Scientist: The target is dynactin subunit 5 from Dikarya: MSQKSEYIQTETGNKVSRKSLIIGSQNIILGGKTIIQADCCIRGDLRRLVPQGQNAAAVAIAVGRYCFLSKSCLLRPPSKTYRGQFSYYPMKLGDHVFVGEGSVVEAAVIGSYVNIGKNCVIVCEQRRVGNFR

The starting nanobody, numbered sequentially along its chain: QVQLQESGGGLVQAGGSLRLSCAKSGRGFLINTMGWFRQAPGKEREFVAAIRLDDGDTNYADSVKGRFTILRDKGMNTAYLQMNSLEPEDTAVYYCAAGLWLSDRESEYSFWGQGTQVTVSS

Co-folded model of the target and the binder:
Amino acid sequence: MSQKSEYIQTETGNKVSRKSLIIGSQNIILGGKTIIQADCCIRGDLRRLVPQGQNAAAVAIAVGRYCFLSKSCLLRPPSKTYRGQFSYYPMKLGDHVFVGEGSVVEAAVIGSYVNIGKNCVIVCEQRRVGNFR
Amino acid sequence: QVQLQESGGGLVQAGGSLRLSCAKSGRGFLINTMGWFRQAPGKEREFVAAIRLDDGDTNYADSVKGRFTILRDKGMNTAYLQMNSLEPEDTAVYYCAAGLWLSDRESEYSFWGQGTQVTVSS
Repeated sequence: MSQKSEYIQTETGNKVSRKSLIIGSQNIILGGKTIIQADCCIRGDLRRLVPQGQNAAAVAIAVGRYCFLSKSCLLRPPSKTYRGQFSYYPMKLGDHVFVGEGSVVEAAVIGSYVNIGKNCVIVCEQRRVGNFR
Repeated sequence: QVQLQESGGGLVQAGGSLRLSCAKSGRGFLINTMGWFRQAPGKEREFVAAIRLDDGDTNYADSVKGRFTILRDKGMNTAYLQMNSLEPEDTAVYYCAAGLWLSDRESEYSFWGQGTQVTVSS
């Protein structure tokens, strides 16, 4: 890039592509040294709503350290309708997680050292550990 | 959680100078811009200035160009607003804001301080 790099860099060494779509960034944390490539979409706006006076600004999406979010991947918190009420649930990825190009991750928990291949769709309400293809 | 703490506000005579500071605490959040907005009594909050923390690129409201200078430290934790040639119209509560993108739009800033009063007497 001419006057500026393709990536912005955060205090903890994360690199976020200027071409990524980051929505609700106040509800997203990255552990550090994590890379988010171009055209990724991170839906931090999709958070659980709680009664006023509680810490409703709790993290919607947490991504650990040394993760790599390849081009065009989508991170979206899972949702559920419970007793007639729709809500989203927090999403957490561990450390050393690789998400391949074009993959969609809609899971509450992805463990550390997980390798998700290209064009995968991961939908899971429960904790997951291991690799996906 | 990110916390922003403003300091340096106060009373100053017209033509004078004042320097505001904003310290950011909290780690892991997506922040690469810090800026200042202000709100005078009975008016909507308006953009003043912003700086991109990694490269120092800036954006200023037309009403403050040439009089105000926004600065940042290399640690990406502090922004300063040097306000010179102050006018009574600059009287407002000044809010520090932080977000991912350099912008003059309030909606692009996700974290806000409590504000510091700046009063410019005639």

Colleague: All structures and binding effects here are computed, and none has been tested experimentally.

Scientist: What's the verdict on the binder's leucine 30 to phenylalanine in CDR1, with phenylalanine 111 to tryptophan in CDR3?

Colleague: The start has no reliable docking, so neither has known contacts. Unfavourable, with weaker predicted binding. The mutant doesn't dock reliably either, leaving no contacts to explain why.

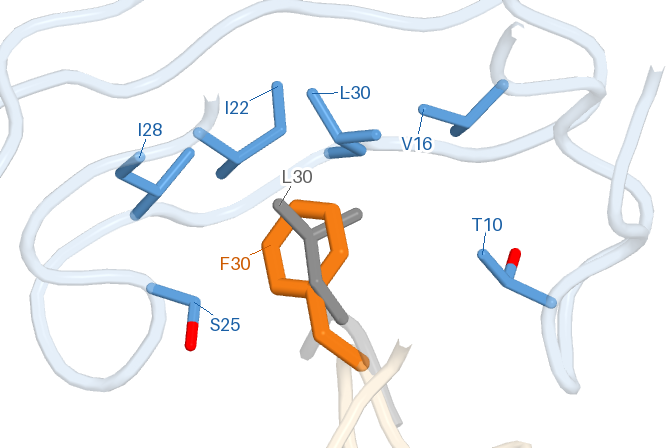
Leucine 30 to phenylalanine near target Ile22, Ile28 and Leu30, with old side chains gray, new ones orange and target residues blue. Dashes in these pictures mark polar contacts in a single prediction; a bond that most other predictions lack is treated as absent in the text.

Scientist: Suppose I introduce asparagine 32 to isoleucine in CDR1 and arginine 52 to glutamate in CDR2, again without known contacts. What happens?

Colleague: Predicted binding increases greatly, and this becomes the template. Ile32 rests against target Ile8 and Thr10, while Glu52 forms salt bridges with target Lys4 and Arg18. Hydrophobic contact and the removal of charge repulsion could both contribute.

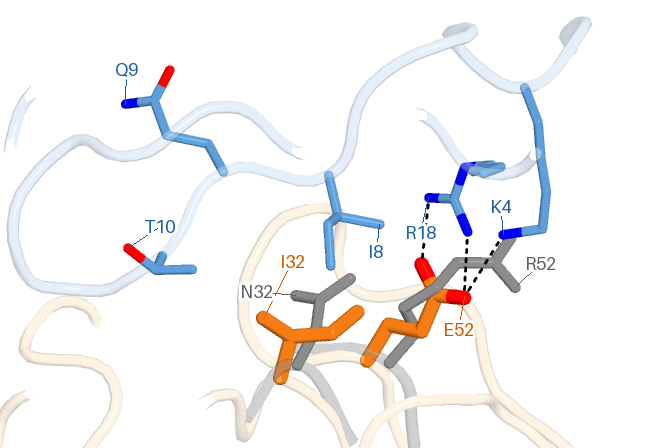
Asparagine 32 to isoleucine and arginine 52 to glutamate, with target Lys4, Ile8, Thr10 and Arg18.

Scientist: CDR2's Asp57 makes a salt bridge with target Lys4. Would I regret ordering aspartate 57 to glutamate?

Colleague: Not really; predicted binding is about the same. The longer acid keeps the bridge, so length seems to matter little. The template stays.

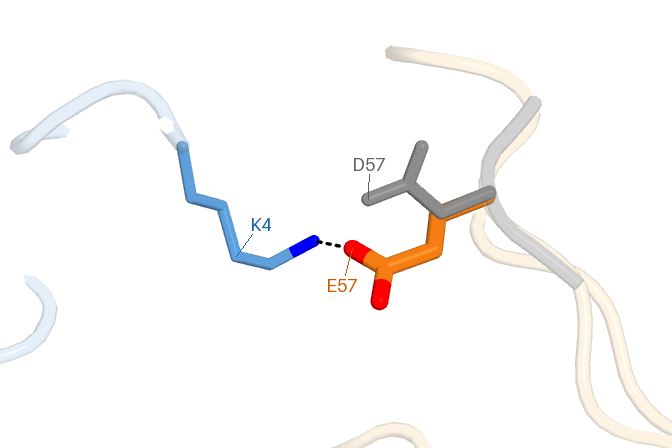
Aspartate 57 to glutamate, with target Lys4.

Scientist: CDR1's Phe29 touches target Gln26 and Ile29, and CDR3's Leu100 touches target Ile22. Tell me plainly whether phenylalanine 29 to valine with leucine 100 to methionine helps or harms.

Colleague: Neither, really, in the predictions, so the template stands. Val29 keeps only Gln26, while Met100 reaches target Ile22 and Ser25. Binder Leu30 loses target Ile28 and Leu30, and binder Ile32 loses target Thr10. Gains may offset losses.

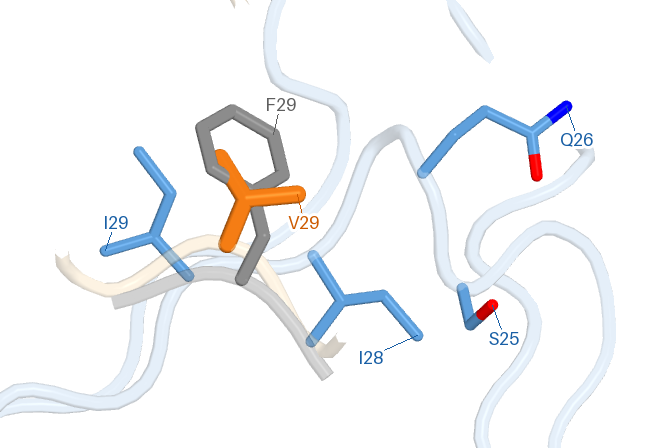
Phenylalanine 29 to valine, with target Gln26 and Ile29.

Scientist: In CDR2, Asp54 lies against target Gln9 and hydrogen-bonds to its backbone, and Asp55 bridges to target Lys4 and Arg18. Your verdict on aspartate 54 to methionine with aspartate 55 to glutamine?

Colleague: Unfavourable, with far weaker predicted binding and no reliable docking. Methionine's side chain can't replace that hydrogen bond, and glutamine has no charge for salt bridges. Either loss could be responsible.

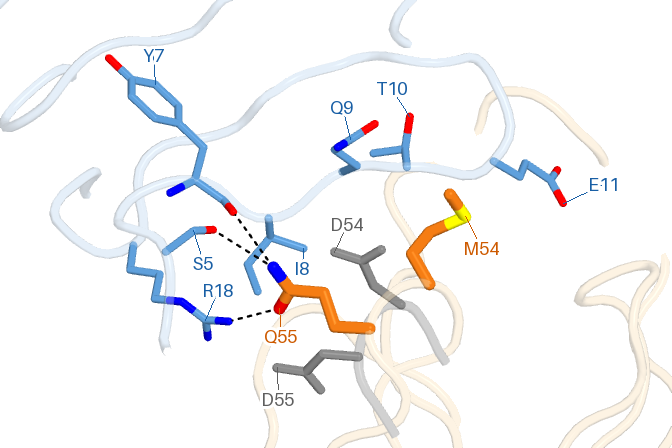
Aspartate 54 to methionine and aspartate 55 to glutamine, near target Gln9 and Arg18.

Scientist: CDR1's Arg27 forms a salt bridge with target Glu11. What happens if I introduce arginine 27 to tyrosine, with aspartate 54 to asparagine at that Gln9 contact?

Colleague: Predicted binding increases, and both enter the template. Tyr27 lies against Glu11, and Asn54 keeps the backbone hydrogen bond while touching target Ile8. Binder Ile32 loses target Thr10, and binder Asp55 loses target Lys4. Position 54 apparently needs no charge, though I can't credit either substitution alone.

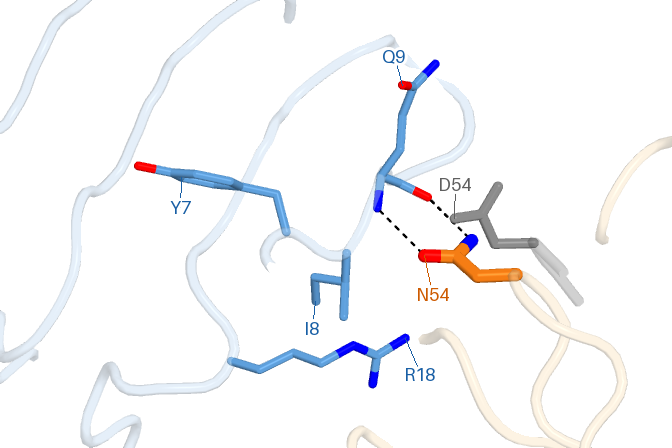
Aspartate 54 to asparagine, with target Ile8 and Gln9.

Scientist: The binder's Glu52 pairs with target Arg18, and its Asp57 with target Lys4. Would I regret glutamate 52 to lysine with aspartate 57 to serine?

Colleague: Probably; predicted binding gets much worse, with no dependable pose. Removing both acids and facing basic residues with a lysine likely turns attraction into repulsion.

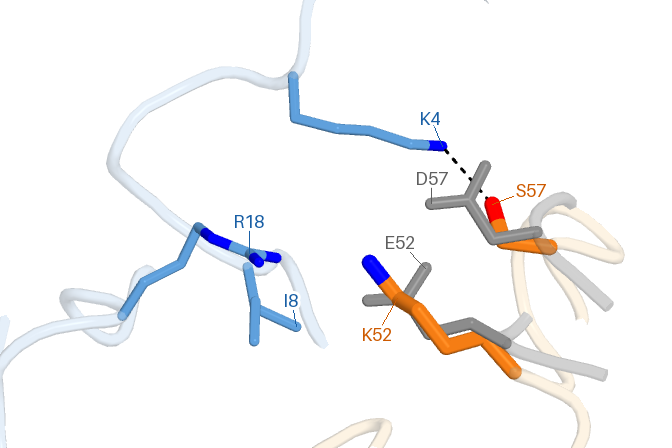
Glutamate 52 to lysine and aspartate 57 to serine, with target Lys4 and Arg18.

Scientist: Binder Leu30 nestles against target Ser25, Ile28 and Leu30, and CDR3's Ser110 touches and hydrogen-bonds to target Gln26. Does leucine 30 to glycine with serine 110 to alanine help or harm?

Colleague: It harms predicted binding badly, and docking becomes uncertain. A hydrophobic side chain and a hydroxyl disappear together, so their shares are unclear.

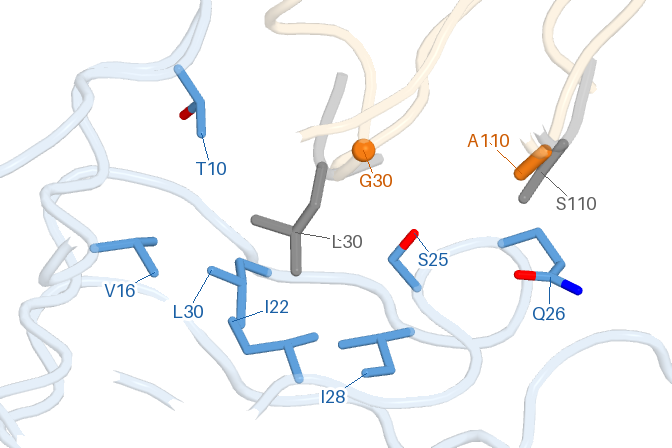
Leucine 30 to glycine and serine 110 to alanine, with target Ser25, Gln26, Ile28 and Leu30.

Scientist: CDR1's Gly28 shares a backbone-to-backbone hydrogen bond with target Leu30, and binder Asn54 contacts target Ile8 and Gln9. What's the verdict on glycine 28 to leucine with asparagine 54 to serine?

Colleague: Unfavourable, with much weaker predicted binding. Leu28 touches target Ile29 but lacks the backbone bond, and Ser54 only grazes target Ile8, Gln9 and Arg18. Binder Leu30 gains target Ile22 and binder Asp55 regains target Lys4, but the lost hydrogen bonds seem to outweigh that.

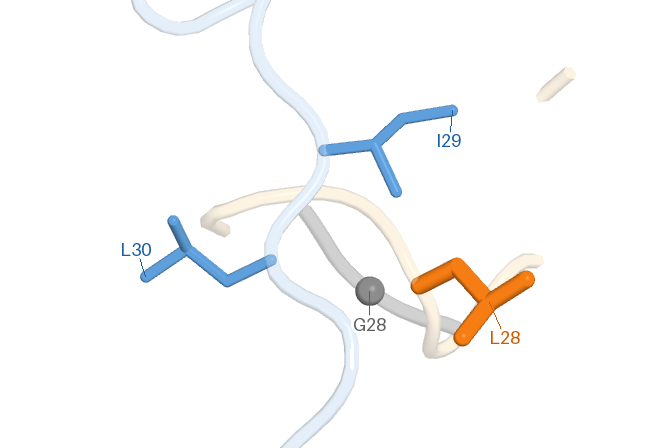
Glycine 28 to leucine, with target Ile29 and Leu30.

Scientist: Binder Leu100 now sits against target Ile22 and Ser25. Say I introduce leucine 100 to alanine. What happens?

Colleague: Predicted binding decreases sharply, and no reliable pose remains. Methionine was tolerated in an earlier pair, so this spot probably needs a hydrophobic side chain with more reach than alanine.

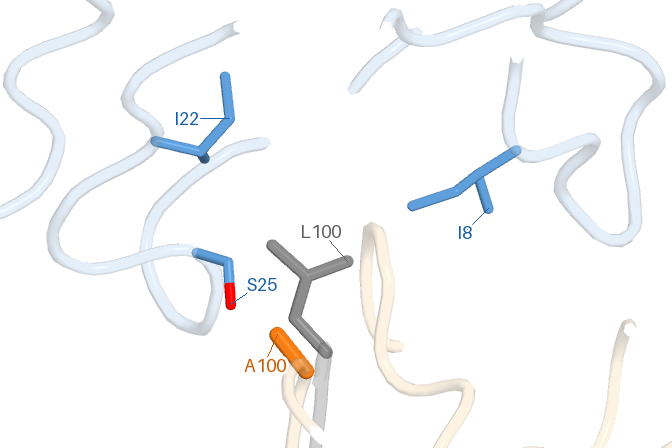
Leucine 100 to alanine, with target Ile22 and Ser25.

Scientist: Binder Asp55 bridges to target Arg18, and binder Asp57 to target Lys4. Is aspartate 55 to serine with aspartate 57 to threonine an order I'd regret?

Colleague: Probably; modelled binding is far worse, without a settled pose. Hydroxyls can hydrogen-bond, but apparently can't replace this pair of charges.

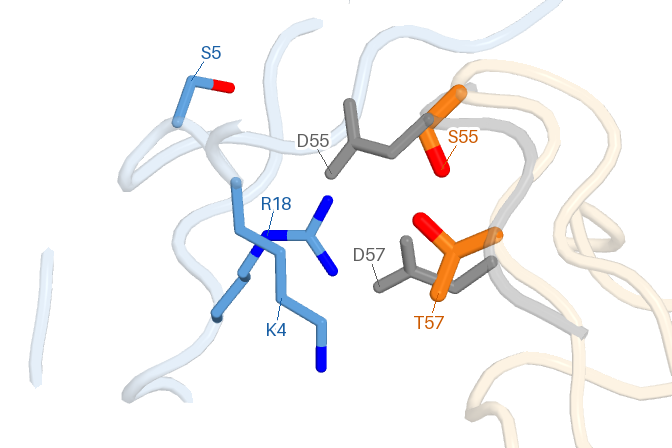
Aspartate 55 to serine and aspartate 57 to threonine, with target Lys4 and Arg18.

Scientist: Plainly, does glutamate 52 to tyrosine, at the bridge to target Arg18, help or harm?

Colleague: It harms predicted binding greatly, and docking turns unreliable. This substitution stands alone, and of the residues tried here only glutamate gives a dependable pose, which suggests its negative charge matters.

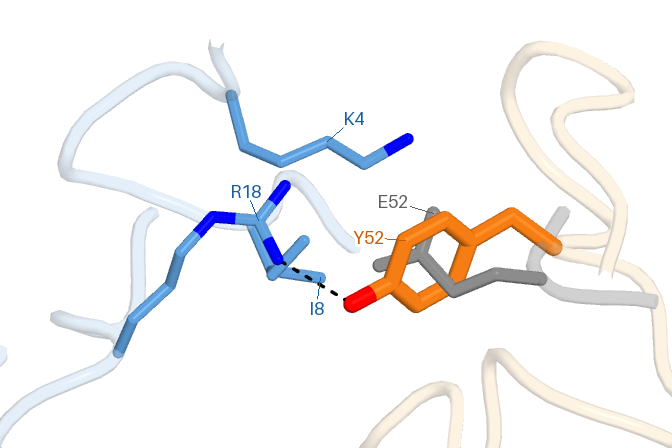
Glutamate 52 to tyrosine, with target Lys4, Ile8 and Arg18.

Scientist: Back to binder Gly28, bonded to target Leu30's backbone, and binder Asp57, paired with target Lys4. Your verdict on glycine 28 to asparagine with aspartate 57 to serine?

Colleague: Unfavourable, with far weaker computed binding. Asn28 makes no lasting contact, and binder Tyr27 leaves target Glu11. Ser57 hydrogen-bonds to Lys4, which binder Asp55 also bridges. Both replacements for Gly28 lose its backbone bond, so the loop may need glycine's flexibility, though neither was tried alone.

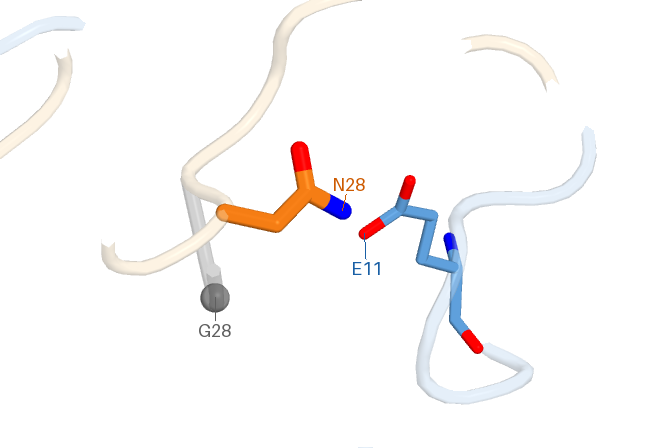
Glycine 28 to asparagine, with target Glu11 and the old binder laid onto the new pose.

Scientist: What happens if I introduce just leucine 30 to alanine, where the binder meets target Ser25, Ile28 and Leu30?

Colleague: Predicted binding decreases steeply. Ala30 keeps only Ser25. Binder Phe29 shifts from target Gln26 and Ile29 to Thr10, Ser25 and Ile28, and binder Gly28 loses its backbone bond. Leucine seems to anchor the loop. Phenylalanine didn't help in the first pair, so bulk alone may not suffice.

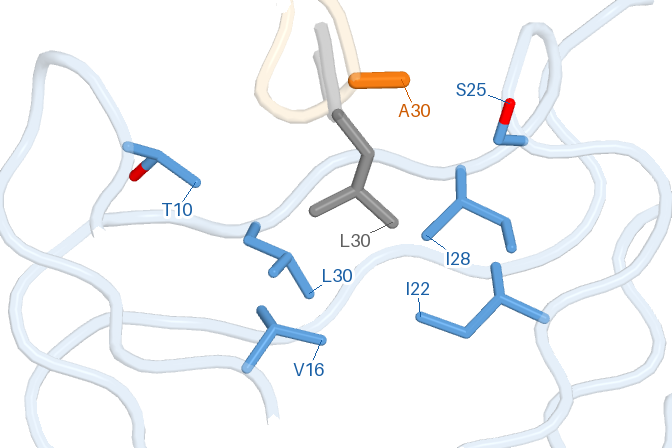
Leucine 30 to alanine, with target Ser25, Ile28 and Leu30.

Scientist: CDR1's Gly26 only brushes target Glu11. Would I regret ordering glycine 26 to histidine?

Colleague: Probably; predicted binding gets worse. His26 both touches and hydrogen-bonds to Glu11, so the contacts don't explain the decline.

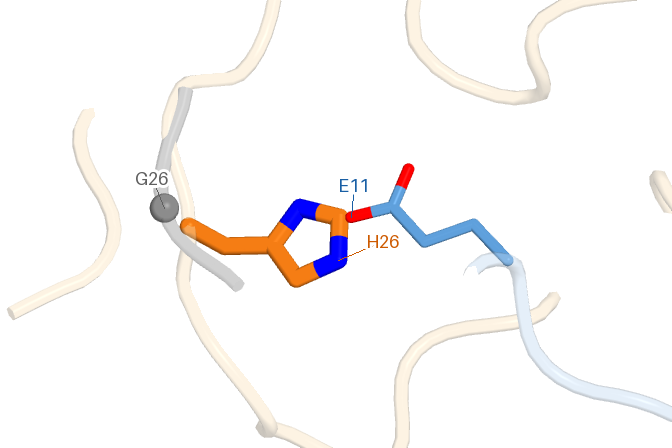
Glycine 26 to histidine, with target Glu11.

Scientist: CDR3's Gly99 has no lasting target contact. Does glycine 99 to glutamine help or harm?

Colleague: It helps predicted binding and joins the template. Gln99 has no lasting contact either, so the interface offers no explanation. It might steady the loop.

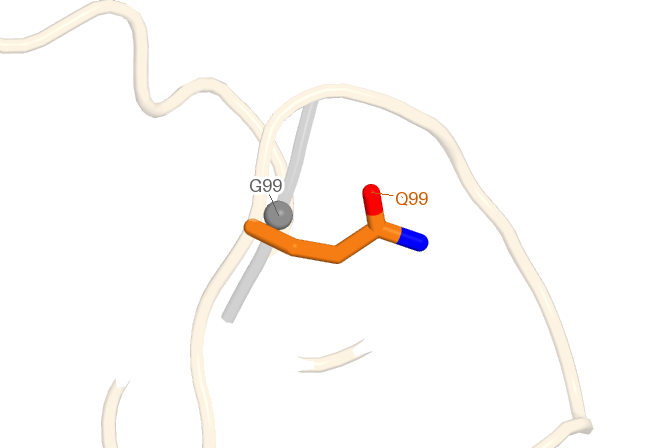
Glycine 99 to glutamine, with no target residue close enough to draw.

Scientist: Binder Phe111 rests on target Gln26. What's the verdict on phenylalanine 111 to histidine?

Colleague: Unfavourable, with weaker predicted binding. His111 hardly reaches Gln26, perhaps because its smaller, more polar ring fits less snugly. The larger tryptophan didn't help in the first pair either.

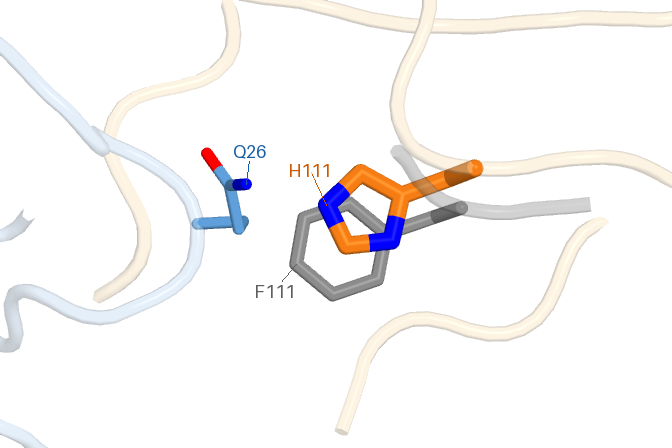
Phenylalanine 111 to histidine, with target Gln26.

Scientist: Which design comes out best?

Colleague: The template carrying Tyr27, Ile32, Glu52, Asn54 and Gln99, predicted to bind far better than the start: QVQLQESGGGLVQAGGSLRLSCAKSGYGFLIITMGWFRQAPGKEREFVAAIELNDGDTNYADSVKGRFTILRDKGMNTAYLQMNSLEPEDTAVYYCAAQLWLSDRESEYSFWGQGTQVTVSS

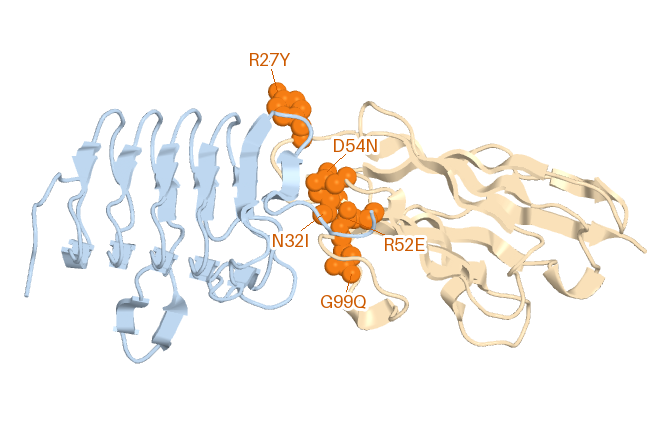
The final complex, with the target pale blue, the binder pale orange and side chains that differ from the start as orange spheres.

Scientist: So what does this target want from a binder?

Colleague: The predictions favor acids at binder positions 52, 55 and 57, facing target Lys4 and Arg18, with either acid serving at 57. They favor hydrophobic side chains with reach: binder Leu30 against target Ile28 and Leu30, binder Leu100 against target Ile22, and binder Ile32 and Trp101 against target Ile8.

Backbone hydrogen bonds appear to suit glycine at binder position 28 and asparagine or aspartate at 54. The binder's Phe29, Ser110 and Phe111 surround target Gln26, while its Tyr27 and framework Lys24 and Met76 meet target Glu11. Glutamine is favored at 99, despite making no steady contact.

The predictions argue against removing the CDR2 acids at 52, 55 and 57, shrinking either leucine, replacing Gly28, or putting histidine at 26 or 111.